Side-chain substitutions in a minibinder against a type 1 glutamine amidotransferase

The starting design is a helical minibinder of 63 residues that sits against the C-terminal region of a type 1 glutamine amidotransferase from Hyphomicrobiales. All structures and effects on binding are computed estimates, untested by experiment.

Target sequence: MRLGILQTGHAPDELLENFGDYDLLFRRLLGESTFDYVTYPVVDDIFPDSVESADGWLITGSRYSVNDPDPWIGKLIALIRQIKASGRPMVGICFGHQAIAKALGGAVGENPAGWIAGASEYRTPEGAPDRTLLAWHKEQILTLPGEAEIVSGSSACPHAVLRYGDVALTYQAHPEFTADFIRGLVVTRGQSLTDGIKNRASNADDAEIARARTSAEIATFLKFR

Starting design: MDYREFGFKSEEAYRKAAEAAKRILKEKGVSPEQLKELSENPALVLVAADLLDNGKFLRRFLQ

Predicted complex (target, then binder):
Amino acid sequence: MRLGILQTGHAPDELLENFGDYDLLFRRLLGESTFDYVTYPVVDDIFPDSVESADGWLITGSRYSVNDPDPWIGKLIALIRQIKASGRPMVGICFGHQAIAKALGGAVGENPAGWIAGASEYRTPEGAPDRTLLAWHKEQILTLPGEAEIVSGSSACPHAVLRYGDVALTYQAHPEFTADFIRGLVVTRGQSLTDGIKNRASNADDAEIARARTSAEIATFLKFR
Amino acid sequence: MDYREFGFKSEEAYRKAAEAAKRILKEKGVSPEQLKELSENPALVLVAADLLDNGKFLRRFLQ
């Protein structure tokens, strides 16, 4: 199965040598042999020729807001609608989670309490166990699209994991981040964080993160329809 | 480990649930090729069964 990675941002230059860019983080999360990966850095205005260029799509995180006026964001929103119309599955992470919601009629805005960074616990309304994932966001989905179902959330982020039938599965948190990567973000991009938030993000522990479960959910959603 | 991420108390309970999940996938018409691929690890087979059962499969085993 070919997986198209729509790369909506770049990791800090300081982190590229040790960790690679965002597409490599997802290849590590999902496994190099799980898909035939192809990367489209849409943040650099490099887009696929059509929705048929891949069998499924993954939309990464970004420093940008989905409300920013940059032309590639508008092009991405249009592409998301085309992917939905084609019936091909897509997964959105952080910015990608927000971009899918915006494309499908939701609204994105700033978190009322500011930055959410570090280990965050998400509750499932019925039957499934709670999970801890690493968060790094100052915005969230404030208004759900009509087709969205809430899979999991928290008091600080009630729309954290969403499903849109067989079309999309989205996560506000970052299953692709390791504890060392988020520590790198604190150093390189944490200037606007309070000391309390920096300390929480820096104290992230990979042993507490539900990475294998979340990886399996993403892979299964994309491959087994 | 992985079994804790799903809320199981032991590796044994986790693997028993994965075997039950394979039977559910077969009943729901998952192809032999897809089932072989999913069976590479318990996490894949459990998640697939739960997704096909609208999130209801795992709670039968977690009490």

Residues cited with numbers above 100 belong to the target, and the rest to the binder. In binder helix 1, E5 hydrogen-bonds to the backbone of R211, A212 and R213, while F6 rests on R213. Helix 4 lays L44, V47 and L51 along the target helix bearing A216, E217 and T220. From helix 3, Q34, E37 and L38 meet F224, and E37 pairs with K223. In helix 5, R59 touches G127 and L62 touches P129. Each round modifies the parent, meaning the best design so far.

1. Following V47M, the complex is predicted to be more stable. Methionine covers the same A216, E217 and T220 as valine, while A48 and L51 gain contact with F224. The longer, more flexible side chain may let helix 4 settle differently in this background. M47 is carried forward.

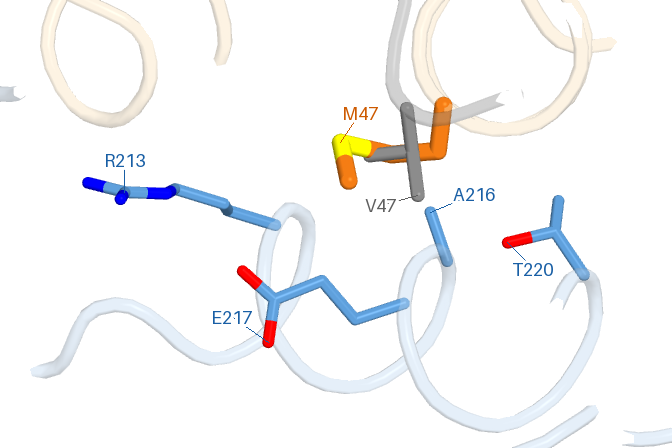
V47M beside target R213, A216, E217 and T220, with the old side chain gray, the new one orange and target residues blue. The close-ups each come from a single predicted structure, whose polar contacts are dashed; the text follows the consensus of the predictions, so the two can differ.

2. The pair G7V and Q34Y counts as a heavy loss for predicted binding. In the parent, loop residue G7 only grazes P129, as Q34 does F224, yet the variant has no reliable placement. Valine may restrict a turn that needs glycine, or tyrosine may be too bulky. The parent stands.

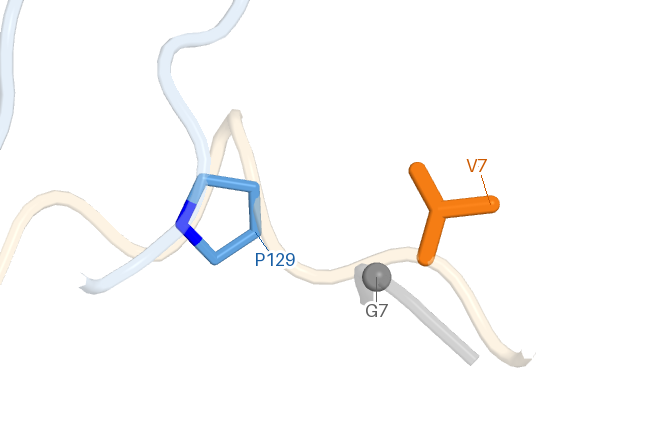
G7V near target P129, with the variant laid onto the parent's pose.

3. With F6E and M47T, the binder is expected to bind far more loosely, and no dependable bound arrangement emerges. Glutamate removes the ring that lay on R213, and threonine puts a short, polar group where methionine covered A216, E217 and T220. Lost nonpolar contact at either site could be responsible, and neither substitution is kept.

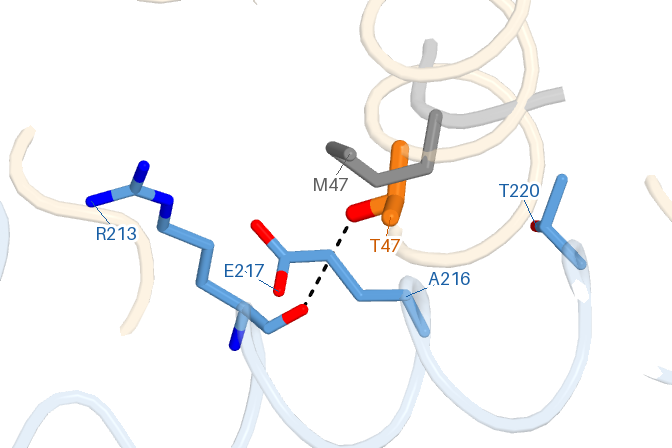
M47T beside target R213, A216, E217 and T220.

4. When M47R and L62V are present, the modelled hold on the target loosens sharply, leaving the binder's position uncertain. L62 only brushed P129, so a charge introduced at the well-packed position 47 is the likelier cause, although the pair does not isolate it. The parent is retained.

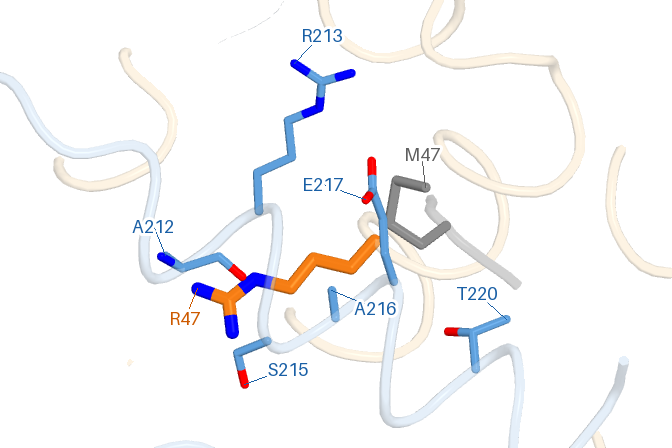
M47R among target A212, R213, S215, A216, E217 and T220.

5. Upon L51R, the complex is predicted to form more readily. Leucine lay against T220 and F224. Arginine forms a salt bridge with D166, hydrogen-bonds to the backbone of T220 and F224, and lies against F221 and F224. These polar interactions appear to outweigh the nearby like charge of R163, and the variant becomes the parent.

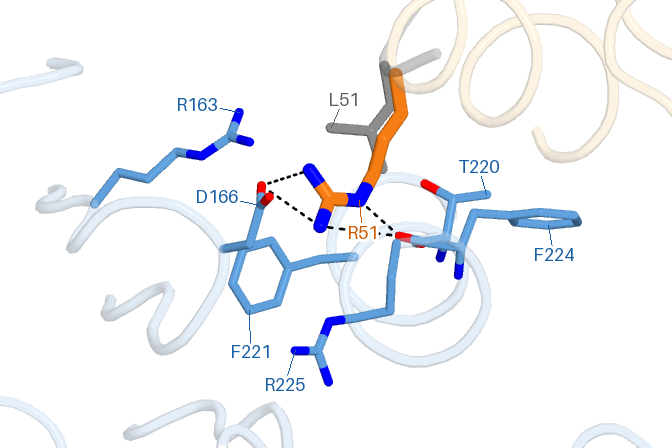
L51R among target R163, D166, T220, F221, F224 and R225.

6. For the E5K and F6H variant, computed binding strength is far below the parent's, and no convincing complex is obtained. E5 bonded to the backbone of R211 through R213 at the start of a target helix, where exposed amide groups generally welcome a carboxylate. Lysine cannot accept such bonds, and histidine offers R213 a smaller, more polar ring. Either could explain the loss, and both are dropped.

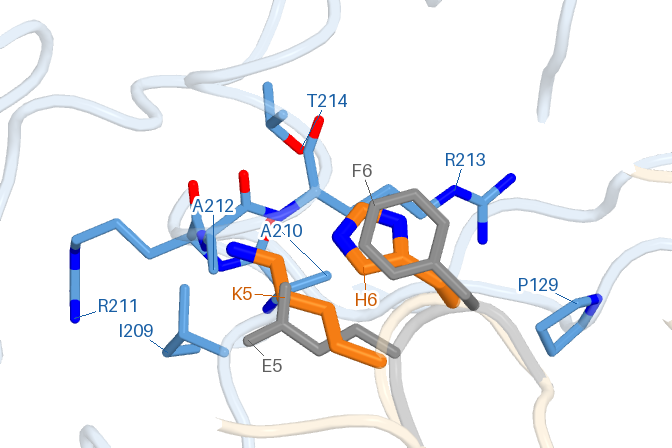
E5K and F6H near target P129 and I209 through T214, with the variant laid onto the parent's pose.

7. Following M47F and R51K, the modelled complex is much less stable. Phenylalanine keeps methionine's partners and adds R213. Lysine retains the contacts with F224 but gives up D166, T220 and F221. Elsewhere, R59 gains a salt bridge with E126 and D2 leaves A212. The reduced network at position 51 is a plausible cause, though a rigid ring at 47 may contribute. The parent is unchanged.

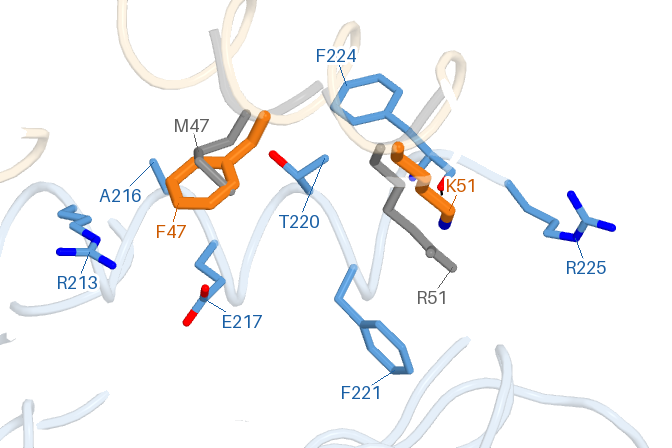
R51K and M47F beside target R213, A216, E217, T220, F221, F224 and R225.

8. F6M alone amounts to a large setback for predicted binding. Phenylalanine rested on R213, whereas with methionine the binder cannot be placed reliably. Methionine is also nonpolar, so the result suggests a need for the flat aromatic face, which can stack against arginine. F6 stays.

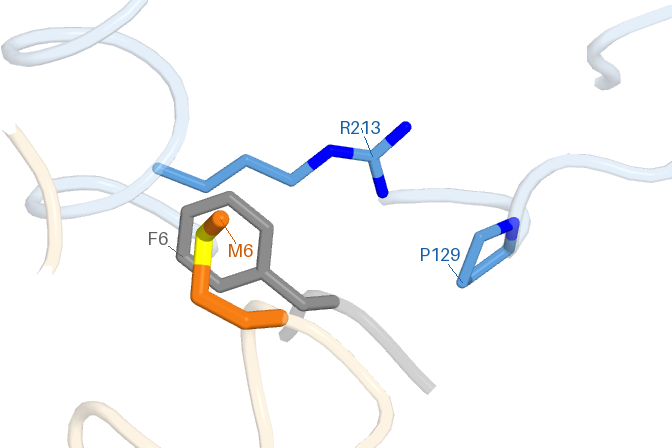
F6M beside target P129 and R213.

9. With L52S, the binder is expected to bind about as tightly as the parent. This helix 4 leucine touched F224, while serine finds no lasting partner. A48 also leaves F224, and R51 loses its backbone hydrogen bonds. New contacts may compensate, since E37 engages K223 and F224 and R59 pairs with E126. L52 is retained.

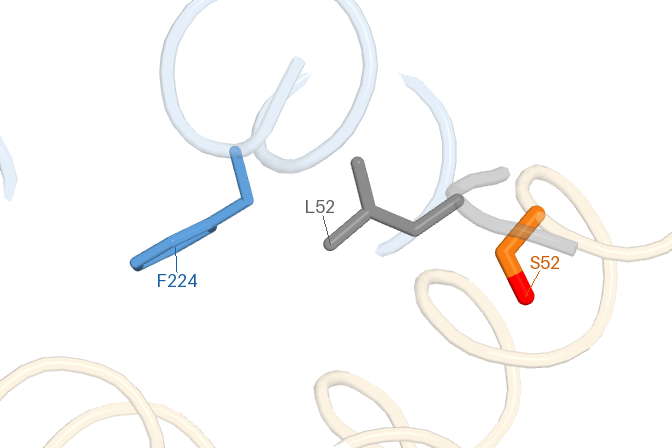
L52S beside target F224.

10. When F6L is present, the predicted hold loosens greatly. The ring on R213 is gone, and the binder has no well-defined position. Leucine thus fares like methionine, strengthening the inference that hydrophobicity alone cannot replace phenylalanine here. The parent stands.

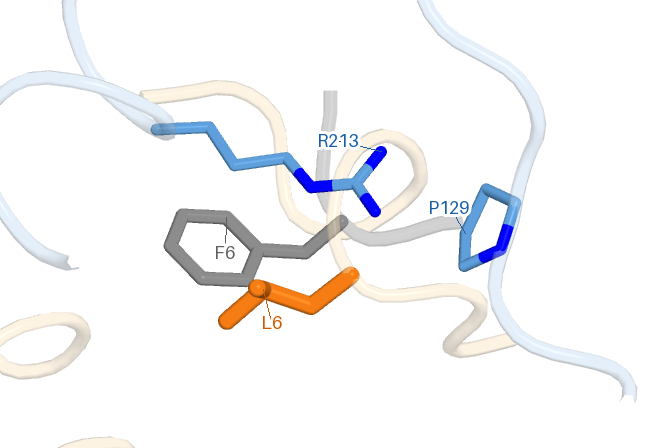
F6L beside target P129 and R213.

11. Upon substitution with A21G and L44M, the complex is expected to form more readily. Position 21, in helix 2, has no persistent target contact before or after. Leucine at 44 reached only A216, whereas methionine extends to A219 and T220. A48 also gains T220, and R51 bonds to the F221 backbone. Broader coverage of the target helix probably helps, although L44M is not tested alone. Both substitutions pass into the parent.

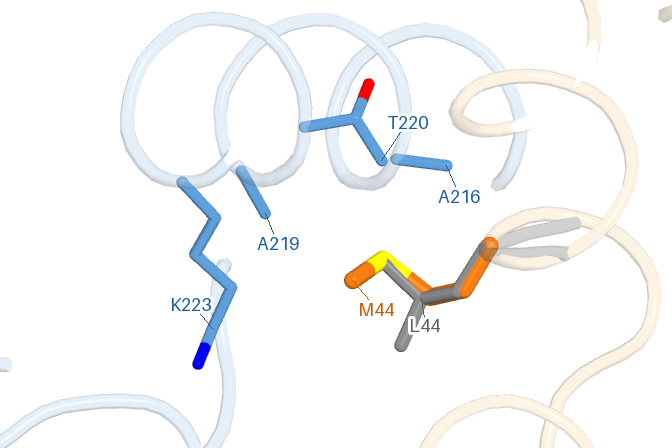
L44M beside target A216, A219, T220 and K223.

12. For the E5T and G7N variant, modelled binding strength seems far lower than the parent's, with no trustworthy placement. Threonine is uncharged and probably too short to reproduce glutamate's bonds to the R211 through R213 backbone. Asparagine also replaces the loop glycine near P129, so the cause remains ambiguous. Neither is kept.

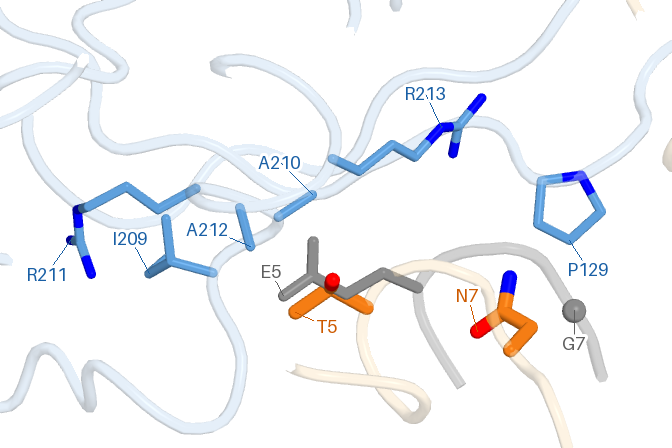
E5T and G7N near target P129 and I209 through R213.

13. Following D2V and R51E, the complex is predicted to be more stable. Valine in helix 1 meets A212 as aspartate did, but with a nonpolar surface. Glutamate trades arginine's D166 bridge, backbone bonds and packing for salt bridges with R163 and R225. This patch apparently accommodates either charge, and the reversal turns R163 from a repelling neighbour into a partner. The contributions cannot be separated, and both substitutions are carried forward.

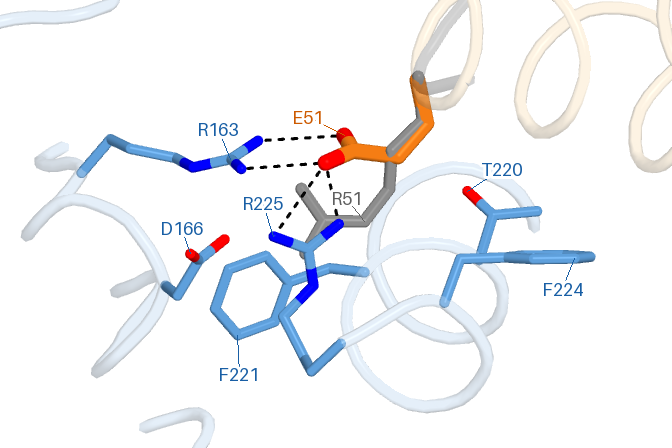
R51E among target R163, D166, T220, F221, F224 and R225.

14. Together, A13E and M47V can be called roughly neutral for predicted binding. Position 13, in helix 2, makes no sustained target contact in either form. Valine keeps A216, E217 and T220, and E37 gains a salt bridge with K223. Methionine's advantage in round 1 may depend on the surrounding sequence or be masked by A13E; the contacts do not settle this. The parent is retained.

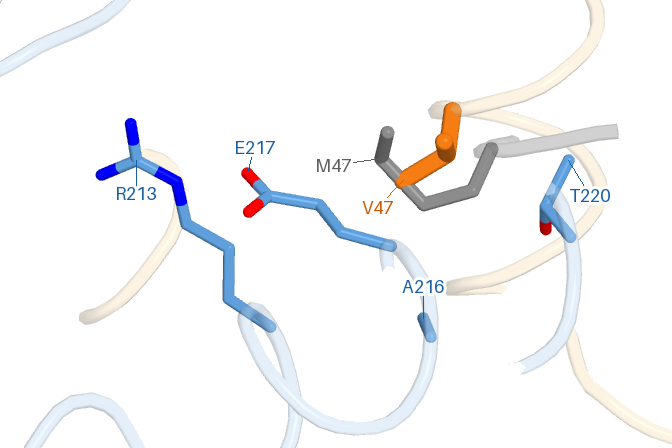
M47V beside target R213, A216, E217 and T220.

15. With M44T, the binder is expected to bind more loosely. Threonine keeps A216 but loses A219 and T220, and E51 loses its bridge to R225. New contacts of V30 with F224 and E37 with K223 evidently do not compensate. This single substitution supports the value of methionine's reach, and M44 stays.

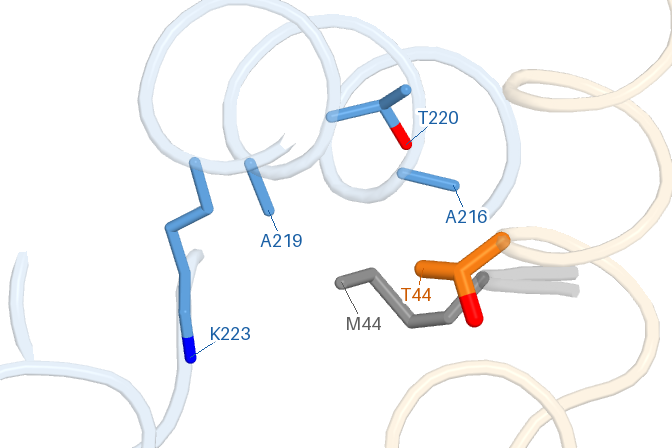
M44T beside target A216, A219, T220 and K223.

The best design overall comes from round 13. It differs from the start by D2V, A21G, L44M, V47M and L51E, and is predicted to bind far better, with a confidently modelled interface.

Final design: MVYREFGFKSEEAYRKAAEAGKRILKEKGVSPEQLKELSENPAMVLMAADELDNGKFLRRFLQ

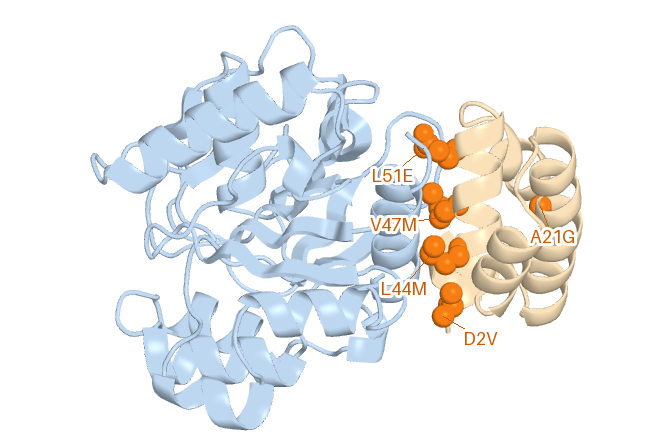
The whole final complex, with the target pale blue, the binder pale orange and side chains that differ from the start as orange spheres.

The predictions favor a binder anchored at both ends of the target helix running from R211 to K223. At its start, they favor glutamate at binder position 5 to bond with the backbone and phenylalanine at 6 against R213, with V2 beside A212. Along the helix, they favor nonpolar side chains: a long methionine at 44, and methionine or, in the later background, valine at 47. At the far end, Q34, L38, A48 and L52 surround F224, although L52 can give way to serine at little predicted cost. Position 51 does best when it forms a salt bridge, in the best design as a glutamate facing R163 and R225.

The clearest substitutions to avoid are methionine or leucine at 6 and threonine at 44. Replacing E5 or G7, or placing a polar, charged or aromatic residue at 47, also accompanies large predicted losses, though that evidence comes only from paired substitutions.